The antibody Fv covers a patch of loops and short helices on an HNH domain-containing protein. The surface includes two adjacent arginines, a nearby isoleucine, a mostly polar loop and a tyrosine close to the C-terminus.

Target: MAFSEDIVSQAWKRAGGKCECRRSICGHSGRCNKTLLWGSRGADTEYGWEVHHINSDGPDSLSNCEILCQKCHKNTQSYGG

Starting Fv: VH: QVQLQESGPGLVKPSETLSLTCTVSGFSVSKYFSHWVRQAPGKGLEWLGVIFKSGTTYYNTPFTSRLTISVDTSKNQFSLKLSSVTAADTAVYYCARNEKDVIKHWGQGTLVTVSS VL: EIVLTQSPDFQSVTPKEKVTITCRASQSVESFLHWYQQKPDQSPKLLIKHISWPLSGIPSRFSGSGSGTDFTLTINSLEAEDAATYYCQQDLNMPPTFGQGTKLEIK

All structures and binding effects here are inferred by computation, not measured. Numbering is sequential along each chain, and binder residues are marked VH or VL. The starting Fv is the first running best.

The binder with VH p.Asp101Ser is a weaker predicted hit than the running best. In CDR-H3, the aspartate only grazes target Ile54, Asn55 and Ser56. The mutant cannot be placed reliably, so contacts do not explain the loss.

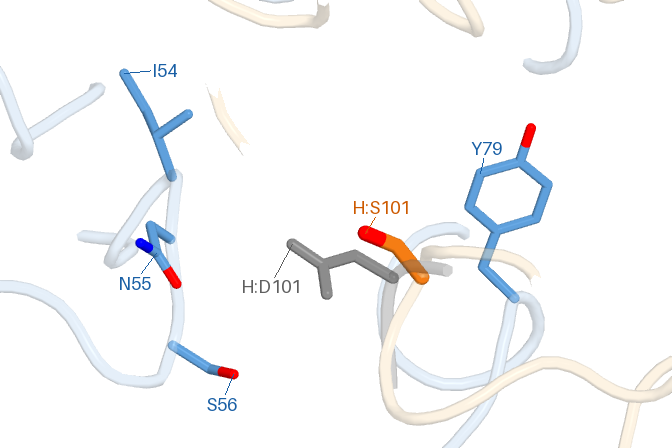
VH p.Asp101Ser, with the old side chain in gray, the new in orange, and target Ile54, Asn55, Ser56 and Tyr79 in blue. These views use one predicted model apiece and draw its polar contacts as dashes; the description keeps to bonds found in a majority of the models.

For VH p.Phe52Val with VL p.Trp53Leu, the binding outlook is likely negative. The CDR-H2 phenylalanine rests on target Ile25, and the CDR-L2 tryptophan covers target Asn55 and Gly58. Smaller side chains may give up that coverage, but the mutant's pose is too uncertain to tell.

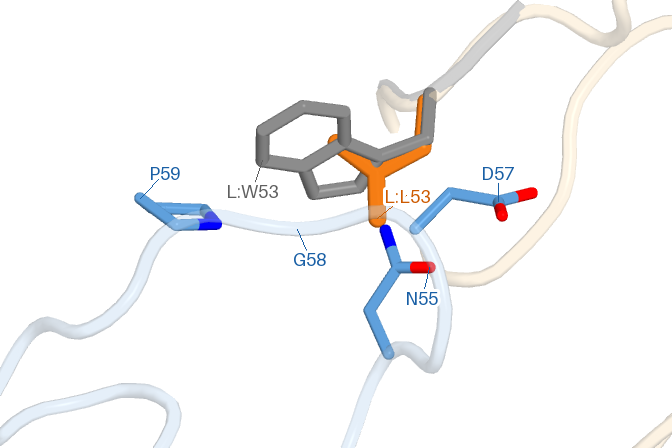
VL p.Trp53Leu, overlaid on the earlier pose beside target Asn55, Asp57, Gly58 and Pro59.

If the binder takes VH p.Lys53Thr and VL p.Met94Ile, it is expected to bind more strongly. VH position 53, in CDR-H2, shifts from brushing target Gln77 to brushing Ser78. In CDR-L3, isoleucine keeps methionine's backbone hydrogen bond to target Ser24 and its contact with Ile25. Such similar contacts leave the gain unexplained. This mutant becomes the running best.

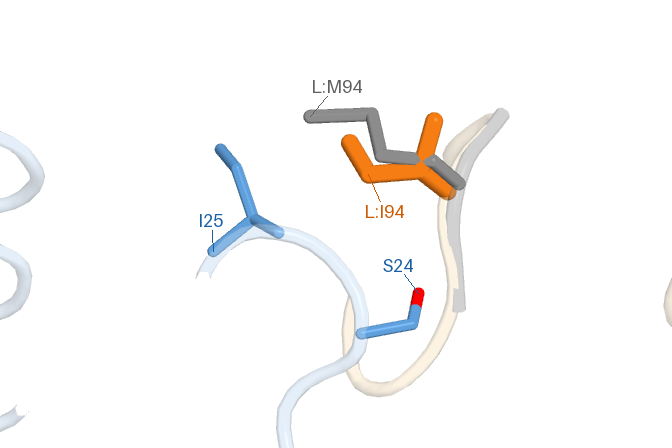
VL p.Met94Ile beside target Ser24 and Ile25.

Binding-wise, the mutant with VH p.Asp101Ser and VL p.Ile94Thr is predicted to be severely impaired. In the running best, VH Asp101 hydrogen-bonds to the backbone and side chain of target Ser56, while VL Ile94 lies against target Ile25. No dependable pose emerges, though a shorter reach at the first site and added polarity at the second could both hurt.

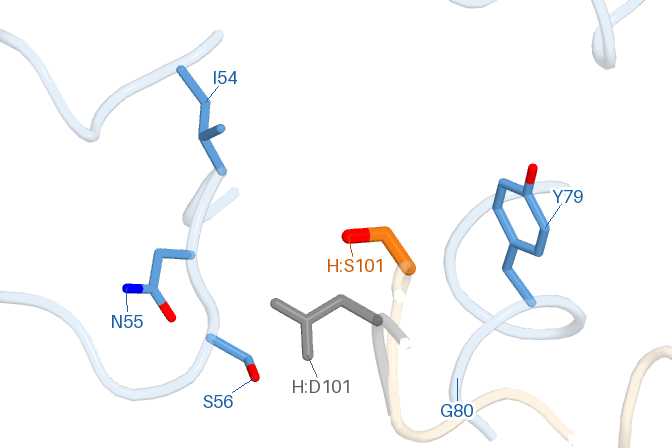
VH p.Asp101Ser near target Ile54, Asn55, Ser56, Tyr79 and Gly80.

The modelled interface for VH p.Asp101Glu with VL p.Glu30Ala is better than that of the running best. One methylene longer, VH Glu101 leaves target Ser56 to form a salt bridge with Arg23, hydrogen-bond to His52 and touch Thr76. The CDR-L1 alanine gives up a salt bridge to target Arg22, and framework VL Lys49 loses its bond to target Ser56. The new network plausibly outweighs these losses, although neither substitution is tested alone. Both carry forward.

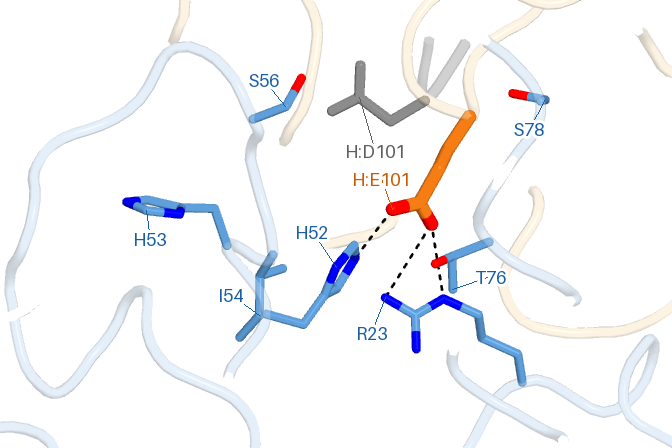
VH p.Asp101Glu among target Arg23, His52, Ser56 and Thr76.

The binder with VH p.Phe33Tyr and VH p.Phe52Leu is a much stronger predicted hit than the running best. Both positions stay against target Ile25, and the CDR-H1 tyrosine also reaches target Asn75, hydrogen-bonding to its backbone. VH Tyr58 gains a bond to the backbone of target Ile25, perhaps because the cluster fits together differently. This comparison cannot divide the credit, and both substitutions enter the running best.

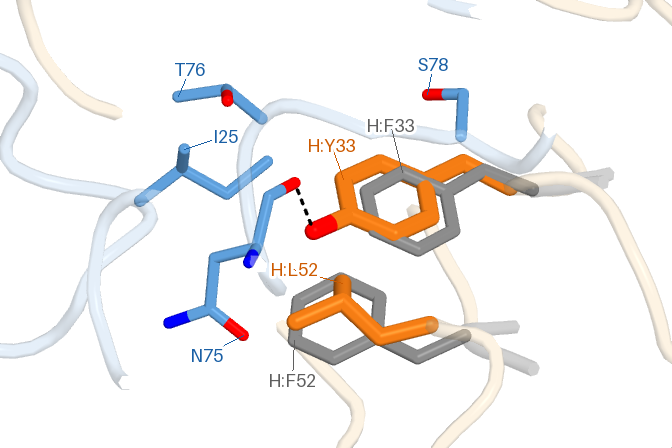
VH p.Phe33Tyr and VH p.Phe52Leu with target Ile25, Asn75, Thr76 and Ser78.

For VH p.Lys100Leu with VL p.His50Thr, the computed outlook is strongly negative. Leucine in CDR-H3 still meets target Ser56 but cannot make lysine's salt bridge to Asp57. Threonine in CDR-L2 keeps target Asn55 and loses Ile54. VH Glu101 also abandons target Arg23, His52 and Thr76 for Ser56, suggesting that the damage spreads beyond the substituted sites.

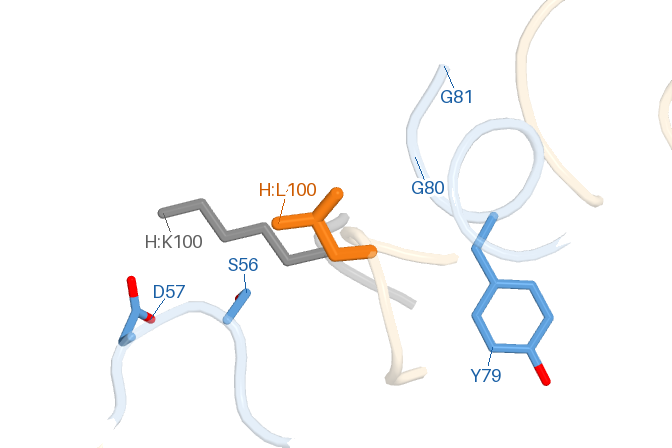
VH p.Lys100Leu near target Ser56, Asp57 and Gly80.

Given VH p.Lys100His and VL p.Trp53Gln, the binder is expected to bind far less strongly. Histidine, shorter and mostly neutral, drops the salt bridge to target Asp57. Glutamine retains target Asn55 and Asp57 but leaves Gly58 uncovered, and VH Tyr58 loses its bond to target Ile25. Lost charge and lost aromatic surface may both contribute.

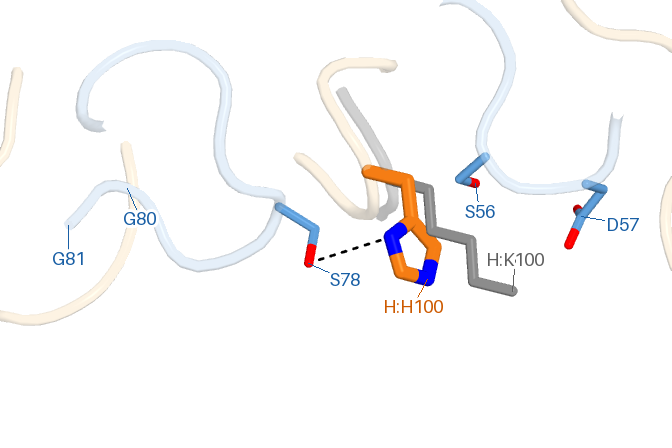
VH p.Lys100His near target Ser56, Asp57, Ser78 and Gly80.

Predicted binding for VH p.Glu101Tyr with VL p.His50Leu is greatly impaired. Tyrosine touches target Arg23, Thr76 and Tyr79 and still hydrogen-bonds to His52, but has no charge to offer Arg23. Leucine loses target Ile54, and VH Lys100 parts from target Asp57. Broader packing apparently cannot replace the salt bridges.

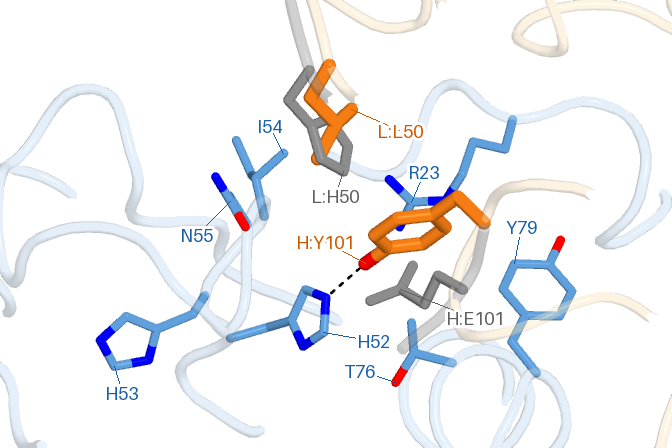
VH p.Glu101Tyr and VL p.His50Leu among target Arg23, His52, Ile54, Asn55 and Tyr79.

The interface for VH p.Tyr32Phe with VL p.Asn93Pro is likely worse than that of the running best. Without its hydroxyl, the CDR-H1 ring moves from target Ser78 and Tyr79 to Gly80. VL position 93 remains marginal to the interface, though proline could constrain CDR-L3. New hydrogen bonds from VH Asn98 and Lys100 to the target's C-terminal backbone seem not to compensate.

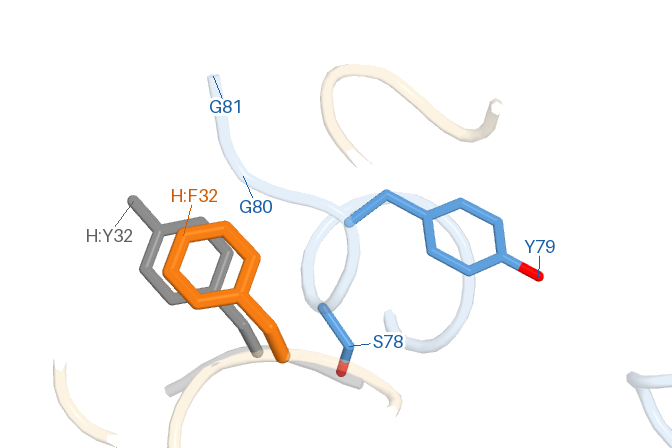
VH p.Tyr32Phe beside target Ser78, Tyr79, Gly80 and Gly81.

The binder with VH p.Tyr58Leu and VL p.Phe32Tyr is a weaker predicted hit than the running best. Leucine in CDR-H2 loses the hydrogen bond to the backbone of target Ile25 and scarcely reaches that residue. The CDR-L1 tyrosine adds a bond to target Arg23, but VH Glu101 loses its salt bridge there, so the two may compete for the arginine.

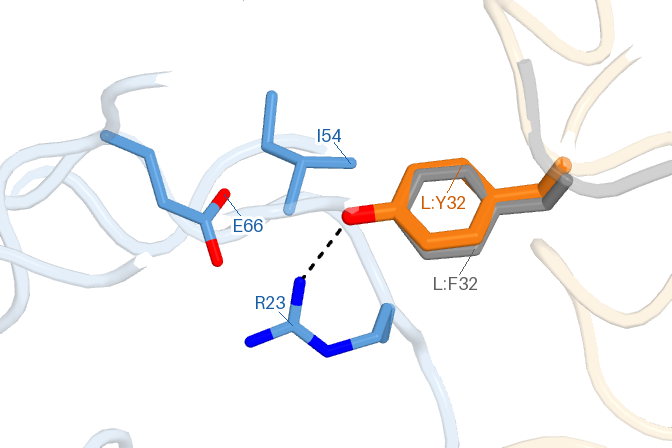
VL p.Phe32Tyr with target Arg23, Ile54 and Glu66.

For VH p.Lys31Leu with VL p.Asn93Gln, the binding outlook is likely neutral. The CDR-H1 position loses its packing and backbone hydrogen bond with target Tyr79, while VH Glu101 gains a backbone bond to that residue, possibly an even trade. VL Gln93 only skims target Ser24. The running best stands.

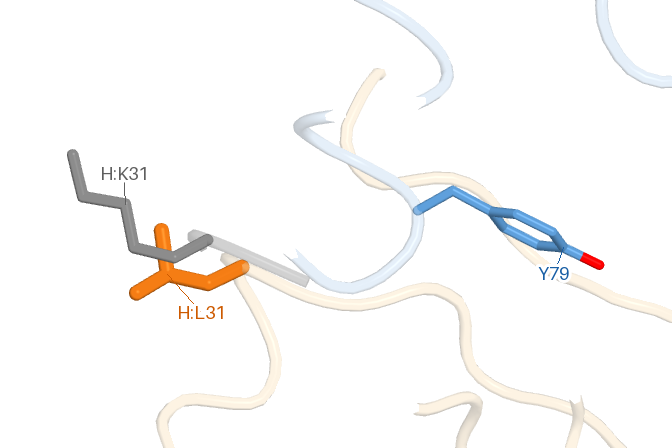
VH p.Lys31Leu beside target Tyr79.

If the binder takes VH p.Asn98Val and VL p.Ile94Glu, it is expected to bind much less strongly. The CDR-H3 valine gains contact with target Tyr79. Glutamate keeps the backbone bond to target Ser24 but no longer nestles against Ser24 or Ile25, and VL Leu92 loses its own bond to target Ser24. A charge probably suits this nonpolar spot poorly.

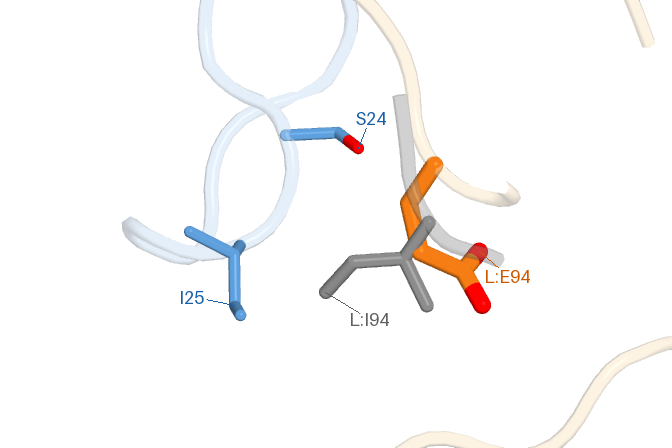
VL p.Ile94Glu beside target Ser24 and Ile25.

Binding-wise, the mutant with VH p.Lys100Leu and VH p.Glu101His is modelled as severely impaired. Leucine touches target Ser56 and Tyr79, and histidine meets target Thr76 and hydrogen-bonds to Arg23. The salt bridges to target Asp57 and Arg23 and the bond to His52 all disappear, a plausible cause of the drop.

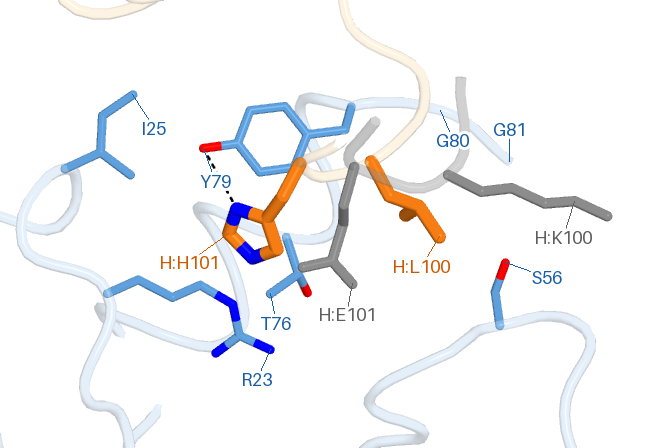
VH p.Lys100Leu and VH p.Glu101His among target Arg23, Ser56, Thr76 and Tyr79.

The computed interface for VH p.Glu101Asp with VL p.Ile94Leu is worse than that of the running best. Leucine preserves isoleucine's contacts. Aspartate keeps the charge but trades target Arg23, His52 and Thr76 for the Ser56 backbone, and VH Lys100 loses target Asp57. This suggests that reach matters alongside charge.

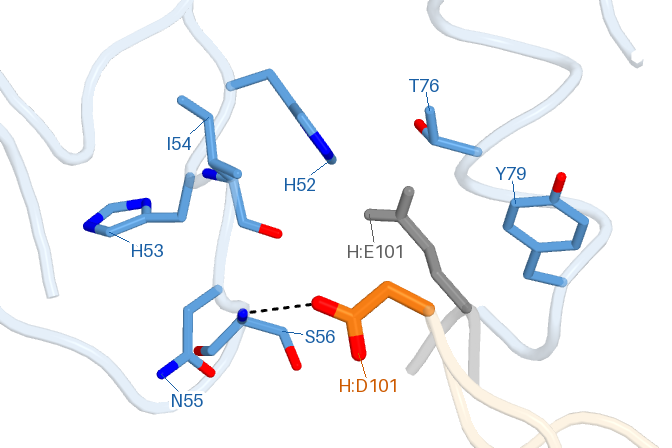
VH p.Glu101Asp near target His52, Ser56 and Thr76.

The binder with VH p.Phe33 restored, through VH p.Tyr33Phe, is a stronger predicted hit than the running best and replaces it. The ring stays on target Ile25 and exchanges Asn75 for Ser78, so the hydroxyl's hydrogen bond appears dispensable. This reversion also isolates VH p.Phe52Leu, pointing to it as the source of the earlier paired gain.

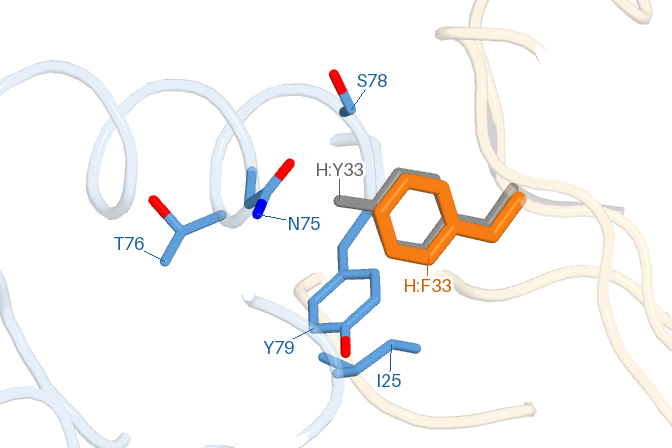
VH p.Tyr33Phe with target Ile25, Asn75 and Ser78.

This last mutant is the best overall, with a confidently modelled interface and far better predicted binding than the start. It carries VH p.Phe52Leu, p.Lys53Thr and p.Asp101Glu, together with VL p.Glu30Ala and p.Met94Ile.

Final Fv: VH: QVQLQESGPGLVKPSETLSLTCTVSGFSVSKYFSHWVRQAPGKGLEWLGVILTSGTTYYNTPFTSRLTISVDTSKNQFSLKLSSVTAADTAVYYCARNEKEVIKHWGQGTLVTVSS VL: EIVLTQSPDFQSVTPKEKVTITCRASQSVASFLHWYQQKPDQSPKLLIKHISWPLSGIPSRFSGSGSGTDFTLTINSLEAEDAATYYCQQDLNIPPTFGQGTKLEIK

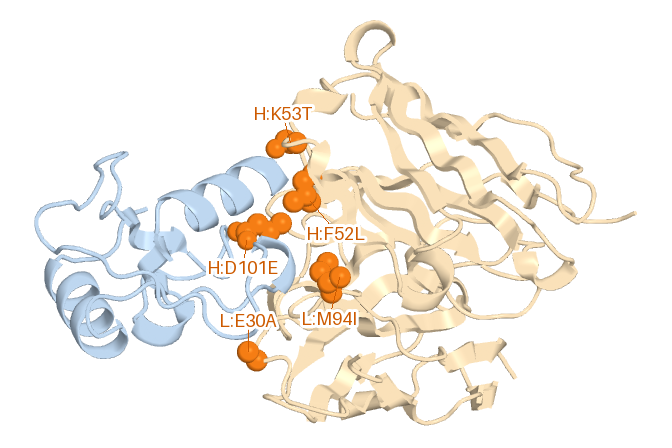
The final complex, with the target in pale blue, the binder in pale orange and side chains that differ from the start as orange spheres.

Against this target, the predictions favor two long, oppositely charged side chains in CDR-H3: VH Lys100 for target Asp57, and VH Glu101 for target Arg23 and His52. Around target Ile25 they favor a nonpolar cluster of VH Phe33, VH Leu52 and VL Ile94, with VH Tyr58 bonding to the target backbone and the backbone of VL Leu92 and Ile94 holding target Ser24. Rings cover the rest: VL Phe32 and His50 at target Ile54, VL Trp53 over target Asn55 and Gly58, and VH Tyr32 at target Tyr79. A salt bridge to target Arg22 appears optional.

The predictions disfavor neutralizing either CDR-H3 charge, shortening the acid, putting a polar side chain at VL position 94 and replacing the CDR-L2 rings, although most of this evidence comes from paired substitutions. Extra hydrogen bonds or packing do not appear to pay when they come at the cost of the CDR-H3 salt bridges.